Editing a minibinder against a copper(I)-binding protein

The target is a copper(I)-binding protein from Nocardiopsaceae.

Target sequence: MRAVTRMAAAAAAGLVGVLAGCGEEQPDITVTDASVRVPANPDVTAGYLTVRNTGGTDDTLTGVTSDAADEVQMHDTRQSDGNTEMVRQEEVAVGAEETVAFETGGLHLMLMEPGELEAGETVRLSLEFSRSGTVPTEAEVVDPTDPDSGN

Starting binder sequence: SIKERFEEAFKKARKFLFDKLKEAGFSKDIIHLMLIILLYIKIKLEKIDPNNPNYRKKIEETAENIIKKLPPELAKILREAMKVFIYYMFYAN

Co-folded model of the target and the binder:
């Protein structure tokens, strides 16, 4: 269990003092609220999620993949001089005790060639972290025209 | 440079698209998705060799192949945005 593991690791580091390699805090990544929009055309759609690092060490999201898409890119949406720009993110830092939200109008996933997806389906996303490795999450497919879809 | 002109023309098209979708009353979710589709078009256009003698035609064809798959109302607005891109890329000073 993660709580037992952290307690044991912390206790071991405190008790033995000399196991420095084992005593370092680790990232503790949780991914929630993942969704993908019903594609308006089959070439591309958007995805969103929340990444929380409750651990004491920084981590970095280095990529996202999905069986439902040929490629997933990360982008940030920025407002500058009355214009909306989208800037590709090769990596997204998720610092110790930080929460990073991918949301409409901000950070987002760009899913390439998703084909046809229907509201209520589930899409698997695999988030790759430099320290935590692969963290899977299930994303709900949500119709962006639905008034209750969370916009 | 041609790259600077491309970037400025795309910026104009993106602003046009945002403004038109907002005026038409689309949700912020739909607007964001359409901006992502325009970005997808930009990515595809960036792969076209600007020294190709058919450069403009290849831009138009590449964009239309993506746009035509959209629902008609959204496709129409995105076509208008691409006309803005073409104007600033090839006709404006």
């Amino acid at each position: 269990m993660r709580a037992v593991t952290r307690m044991a690791a912390a206790a071991a580091a405190g008790l033995v003092g000399v196991l420095a390699g084992c005593g370092e805090e680790q990232p503790d990544i949780t991914v929630t609220d993942a969704s993908v929009r019903v594609p308006a055309n089959p070439d591309v759609t958007a995805g969103y999620l929340t990444v929380r690092n409750t651990g004491g060490t920084d981590d970095t999201l280095t990529g996202v993949t999905s069986d439902a898409a040929d490629e997933v890119q990360m982008h940030d949406t920025r407002q500058s001089d009355g214009n909306t720009e989208m800037v590709r993110q090769e990596e997204v830092a998720v610092g110790a005790e930080e929460t990073v939200a991918f949301e409409t109008g901000g950070l987002h996933l760009m899913l390439m060639e998703p084909g046809e997806l229907e509201a209520g389906e589930t899409v698997r996303l695999s988030l790759e972290f430099s320290r935590s490795g692969t963290v899977p999450t299930e994303a709900e497919v949500v119709d962006p025209t639905d008034p209750d879809s969370g916009n | 440079s041609i790259k600077e002109r491309f970037e400025e023309a795309f910026k104009k098209a993106r602003k046009f698209l945002f403004d038109k979708l907002k005026e038409a009353g689309f949700s912020k979710d739909i607007i964001h998705l359409m901006l992502i589709i325009l970005l997808y078009i930009k990515i595809k256009l960036e792969k076209i060799d600007p020294n190709n003698p058919n450069y403009r035609k290849k831009i138009e064809e590449t964009a239309e192949n993506i746009i035509k798959k959209l629902p008609p109302e959204l496709a129409k607005i995105l076509r208008e945005a691409m006309k803005v891109f073409i104007y600033y890329m090839f006709y404006a000073n």

All structures, and all judgments of whether an edit strengthens, weakens or preserves binding, are computed rather than measured.

Does P71L improve recognition of the target? Result: no, predicted recognition worsens, and the starting design remains the current lead. The binder's Pro71, in a loop, grazes target Ala40, while leucine finds no lasting partner. So faint a contact hardly explains the decline.

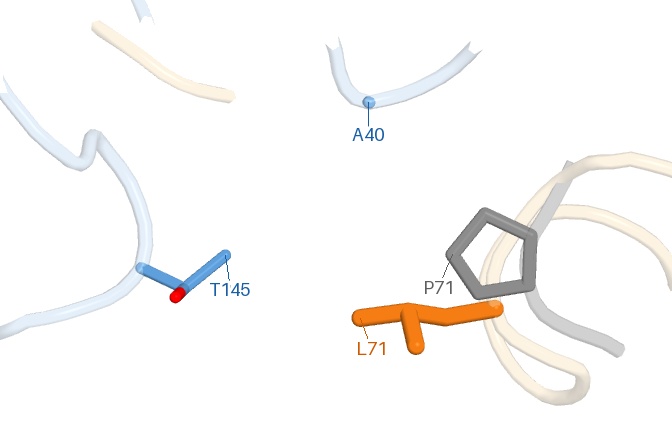
P71L with target Ala40 and Thr145, showing the old side chain in gray, the new in orange and target residues in blue. In every panel, a dashed line is a polar contact in that particular model; the text counts only contacts that most of the models share.

Could S27I, I30G and I36V together give a tighter hold? Result: no, the modelled hold is looser. The binder's new loop residue Ile27 reaches target Pro147, but in helix 2, Gly30 nearly loses target Pro144 and the shorter Val36 loses target His108. Binder His32, Leu35 and Tyr40 also shed contacts. Trimming nonpolar side chains may loosen the fit, though no single edit can be blamed.

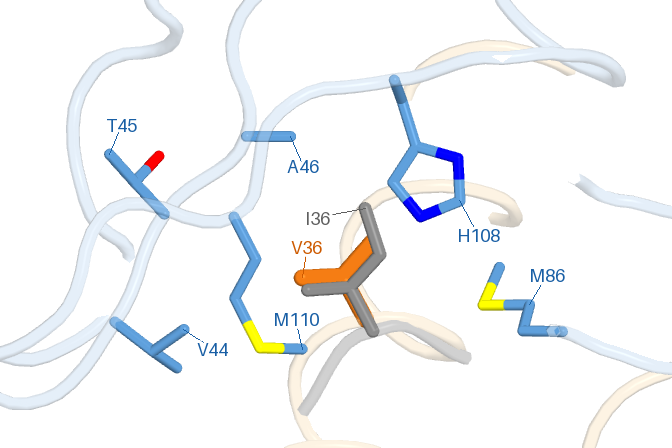
I36V with target Ala46, Met86, His108 and Met110.

Does the I30V mutant retain less affinity than the current lead? Result: no, predicted affinity is about the same. Valine preserves isoleucine's contact with target Pro144 and adds Thr145, so a smaller branched side chain seems sufficient. The binder keeps Ile30.

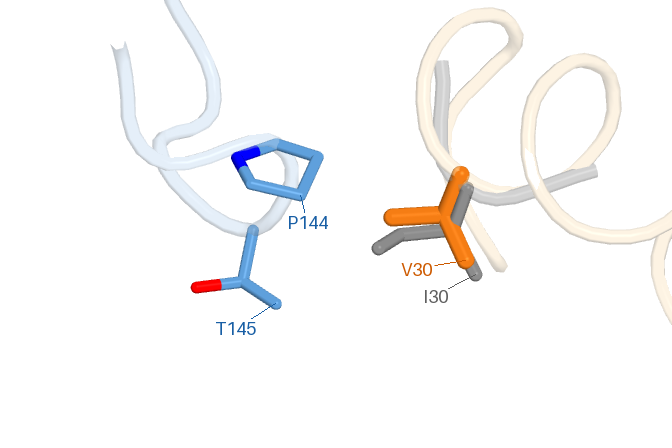
I30V with target Pro144 and Thr145.

Would a mutant with K28R, D29R and L39V outcompete the current lead? Result: no, it is predicted to lose by a wide margin. In binder helix 2, Arg28 gains a hydrogen bond to the backbone of target Thr104. Arg29 also makes new hydrogen bonds, but replaces a salt bridge to target Arg37 with neighboring positive charges. Binder Val39 loses target His75, while binder His32 and Ile43 lose target Tyr48 and Met110, respectively. Repulsion and poorer packing may both contribute.

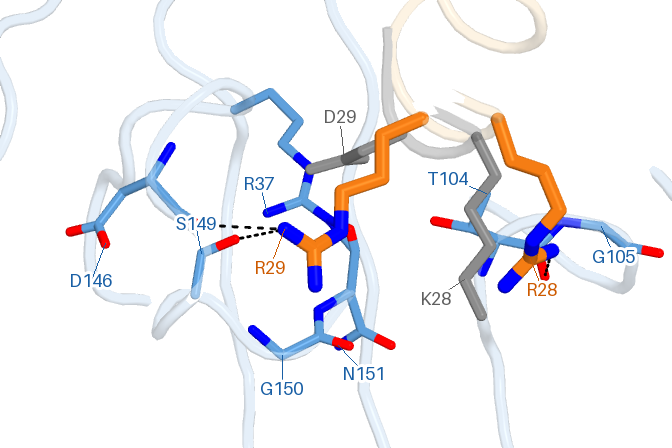
D29R and K28R with target Arg37, Thr104, Asp146, Ser149 and Asn151.

If K28D were made, would binding suffer? Result: no, binding is predicted to improve, and this mutant becomes the current lead. Both lysine and aspartate only brush target Thr104, so direct contacts do not explain the gain. Negative charge may suit the surroundings, or stabilize the start of helix 2.

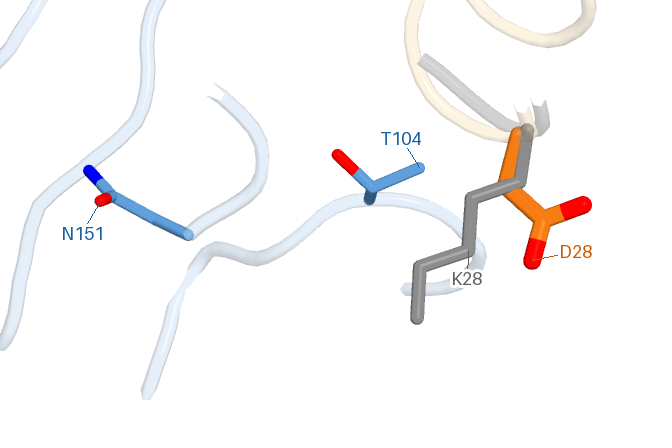
K28D with target Thr104 and Asn151.

Where does H32E land relative to the current lead? Result: above it in predicted binding, so the edit is carried forward. In helix 2, the binder's histidine hydrogen-bonds to target Tyr48 and Thr77 and rests against Met86, Thr104 and His108. Glutamate keeps only Tyr48 and Thr104 of these partners, but adds a hydrogen bond to the backbone of target Gly105. Binder Asp29 gains one to target Thr104, while helix 1 loses its bonds to target Asn83. Closer engagement of the target's Thr104–Gly105 loop may account for the gain.

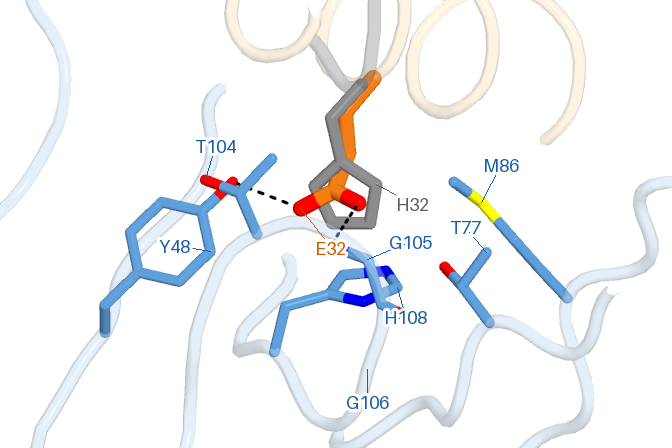
H32E with target Tyr48, Thr77, Thr104, Gly105 and His108.

Does D29E confer improved recognition? Result: no, computed recognition is essentially unaffected, and binder Asp29 stays. The longer glutamate gives up the salt bridge to target Arg37 and the hydrogen bond to target Thr104, which suggests that neither is indispensable.

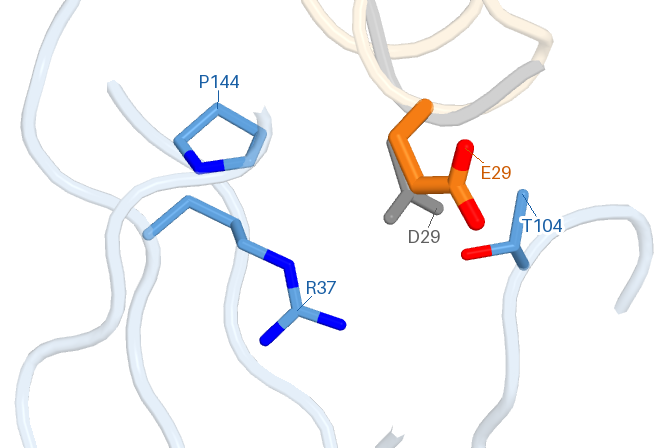
D29E with target Arg37, Thr104 and Pro144.

Could P71M give the binder a tighter hold? Result: no, the predicted hold stays similar, and proline remains. Methionine has no stable target contact, binder Phe18 settles against target Thr84, and binder Asp29 loses its salt bridge. Since methionine and leucine both abandon target Ala40, that loss alone is unlikely to explain leucine's earlier cost.

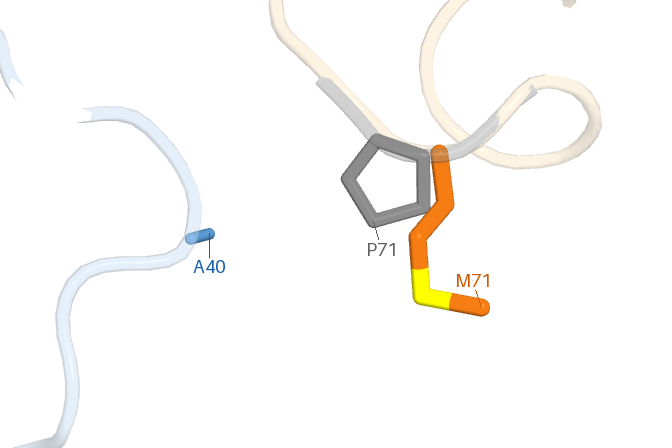
P71M with target Ala40.

Does the E32Y mutant retain less affinity than the current lead? Result: no, it is expected to retain about as much. Tyrosine gives up glutamate's hydrogen bonds but lies against target Thr104 and Gly105, while binder Lys11 and Arg14 regain bonds to target Asn83. Reaching that target loop may matter more than carrying a charge. The binder keeps Glu32.

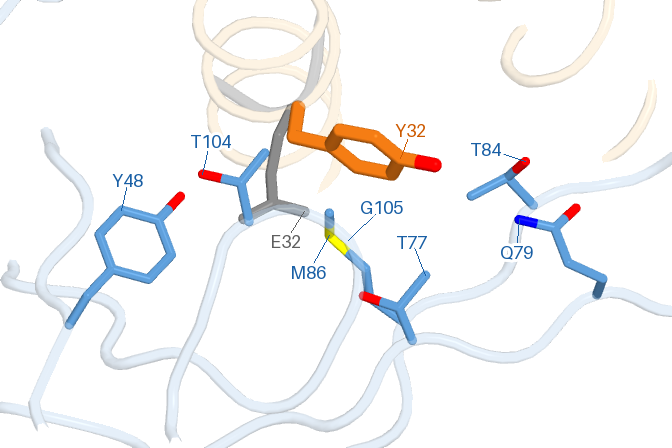
E32Y with target Tyr48, Thr104 and Gly105.

Would a mutant with F10M, F18K and I37T outcompete the current lead? Result: yes, it is predicted to, and all three edits are carried forward. In helix 1, position 10 has no lasting target contact either way, while Lys18 turns a glancing touch on target Thr84 into a hydrogen bond. In helix 2, Thr37 meets target Val44 as isoleucine does. Binder Leu35 loses target Thr84, and binder Ile66 loses its backbone bond to target Asn41. The new hydrogen bond may help, but the edits' contributions cannot be separated.

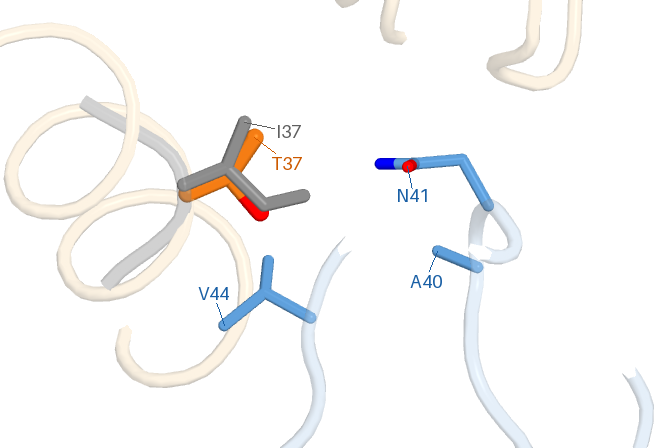
I37T with target Ala40, Asn41 and Val44.

If I36Q, Y40H and I66L were made, would binding suffer? Result: yes, predicted binding suffers greatly. In the current lead, Ile36 nestles among target Ala46, Met86, His108 and Met110. Binder Tyr40 covers target Asp43, Val44, Met110 and Met112 and hydrogen-bonds to Glu113, while Ile66, in binder helix 3, only skims the target. The mutant cannot be placed reliably, so its contacts are unknown. A polar glutamine and a shorter histidine plausibly fit this largely nonpolar patch poorly, though neither is tested alone.

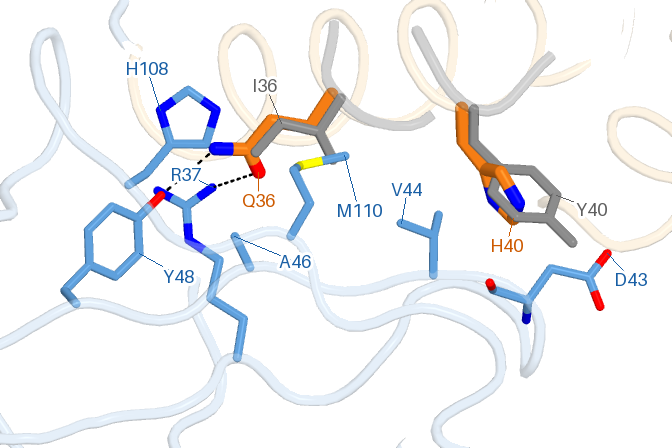
I36Q and Y40H with target Asp43, Val44, Ala46, His108 and Met110.

Where does K11E land relative to the current lead? Result: on par in predicted binding, so binder Lys11 stays. Both side chains reach from helix 1 to target Asn83, and glutamate adds a hydrogen bond. That neutral amide apparently tolerates either charge.

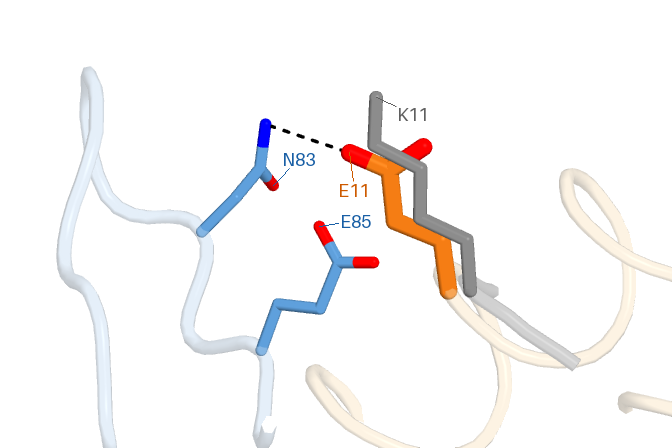
K11E with target Asn83 and Glu85.

Does T37R improve recognition of the target? Result: no, modelled recognition worsens. The binder's arginine keeps threonine's contact with target Val44, bonds to its backbone and reaches target Ala40. Binder Ile66 gains contacts too, but binder Leu33 and Ile36 lose target Thr45 and Ala46, respectively. The long side chain may disturb the seating of helix 2.

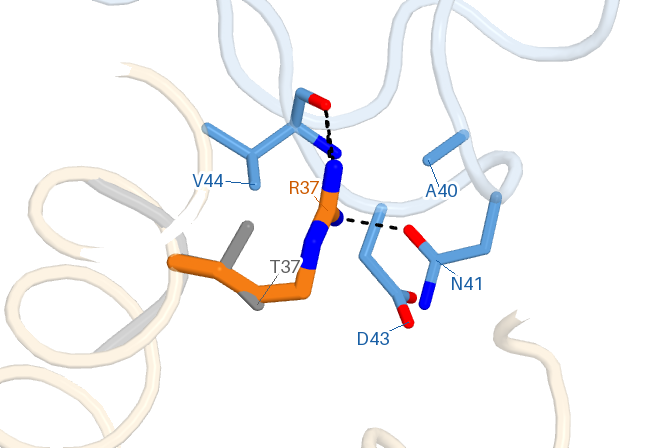
T37R with target Ala40, Asn41, Asp43 and Val44.

Could L35I tighten the hold? Result: no, the computed hold stays similar, and leucine remains. Both isomers lean from helix 2 against target Met86, and isoleucine's added contact with target Thr84 brings no evident benefit.

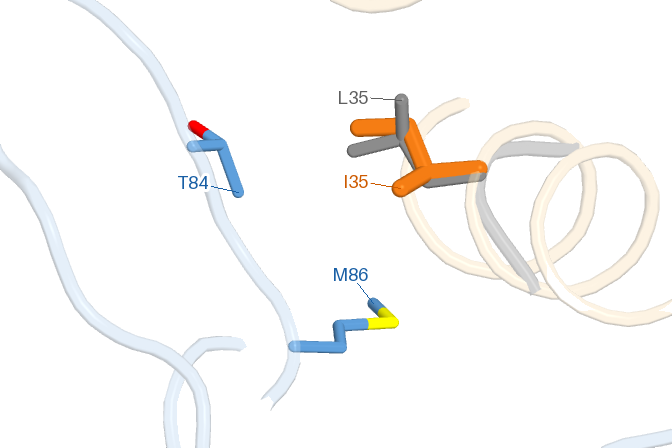
L35I with target Thr84 and Met86.

Does the D28E mutant retain less affinity than the current lead? Result: no, predicted affinity is about equal, and binder Asp28 stays. Either acid only grazes target Thr104, consistent with charge mattering more than length here.

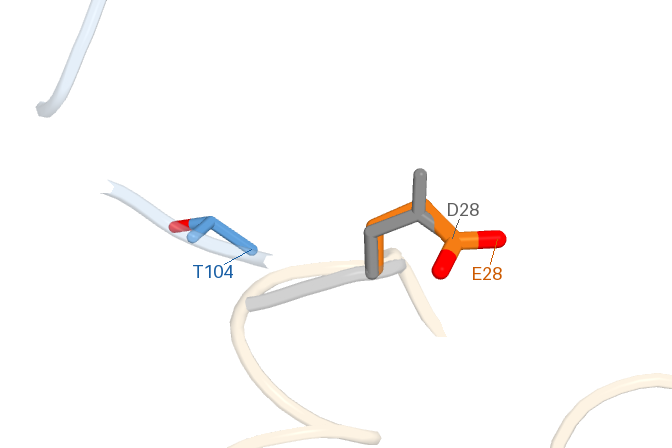
D28E with target Thr104.

Would a mutant with R14M, L33A and T37S outcompete the current lead? Result: no, it is expected to lose. In binder helix 1, Arg14 lies along target Thr84 and Glu85 and bonds to the former's backbone, whereas methionine scarcely reaches Thr84. Binder Ala33 loses target Thr45, binder Ser37 only brushes target Asn41 and Val44, and binder Lys11 leaves target Asn83. Thinner contact across both helices is a likely cause, with each edit's share unknown.

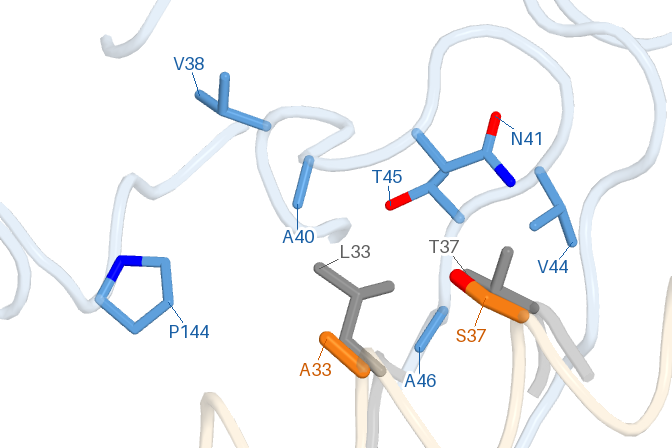
L33A and T37S with target Asn41, Val44 and Thr45.

The best design carries F10M, F18K, K28D, H32E and I37T. It is predicted to bind far better than the start, with a confidently modelled interface.

Final binder sequence: SIKERFEEAMKKARKFLKDKLKEAGFSDDIIELMLITLLYIKIKLEKIDPNNPNYRKKIEETAENIIKKLPPELAKILREAMKVFIYYMFYAN

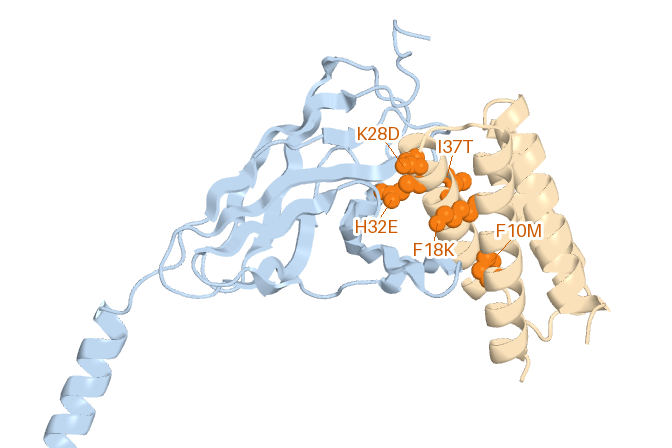
The final complex, with the target pale blue, the binder pale orange and side chains that differ from the start as orange spheres.

What does this target want from a binder? The predictions favor a helix that lays nonpolar Leu35, Ile36, Leu39 and Ile43 and aromatic Tyr40 across the patch around target Met86 and Met110. Alongside, they favor isoleucine or valine at binder position 30, Leu33 against target Thr45, and compact threonine over arginine at binder position 37.

Around that core, they favor an acid at binder position 28, either acid at 29, and glutamate or tyrosine at 32 facing target Thr104 and Gly105. The favored design also offers hydrogen bonds from Arg14 and Lys18 to target Thr84, and a salt bridge from Lys69 to target Asp43, though none is tested alone.

The predictions disfavor leucine at binder position 71, along with combinations that shrink the interface side chains, make the core polar, or put positive charge beside target Arg37.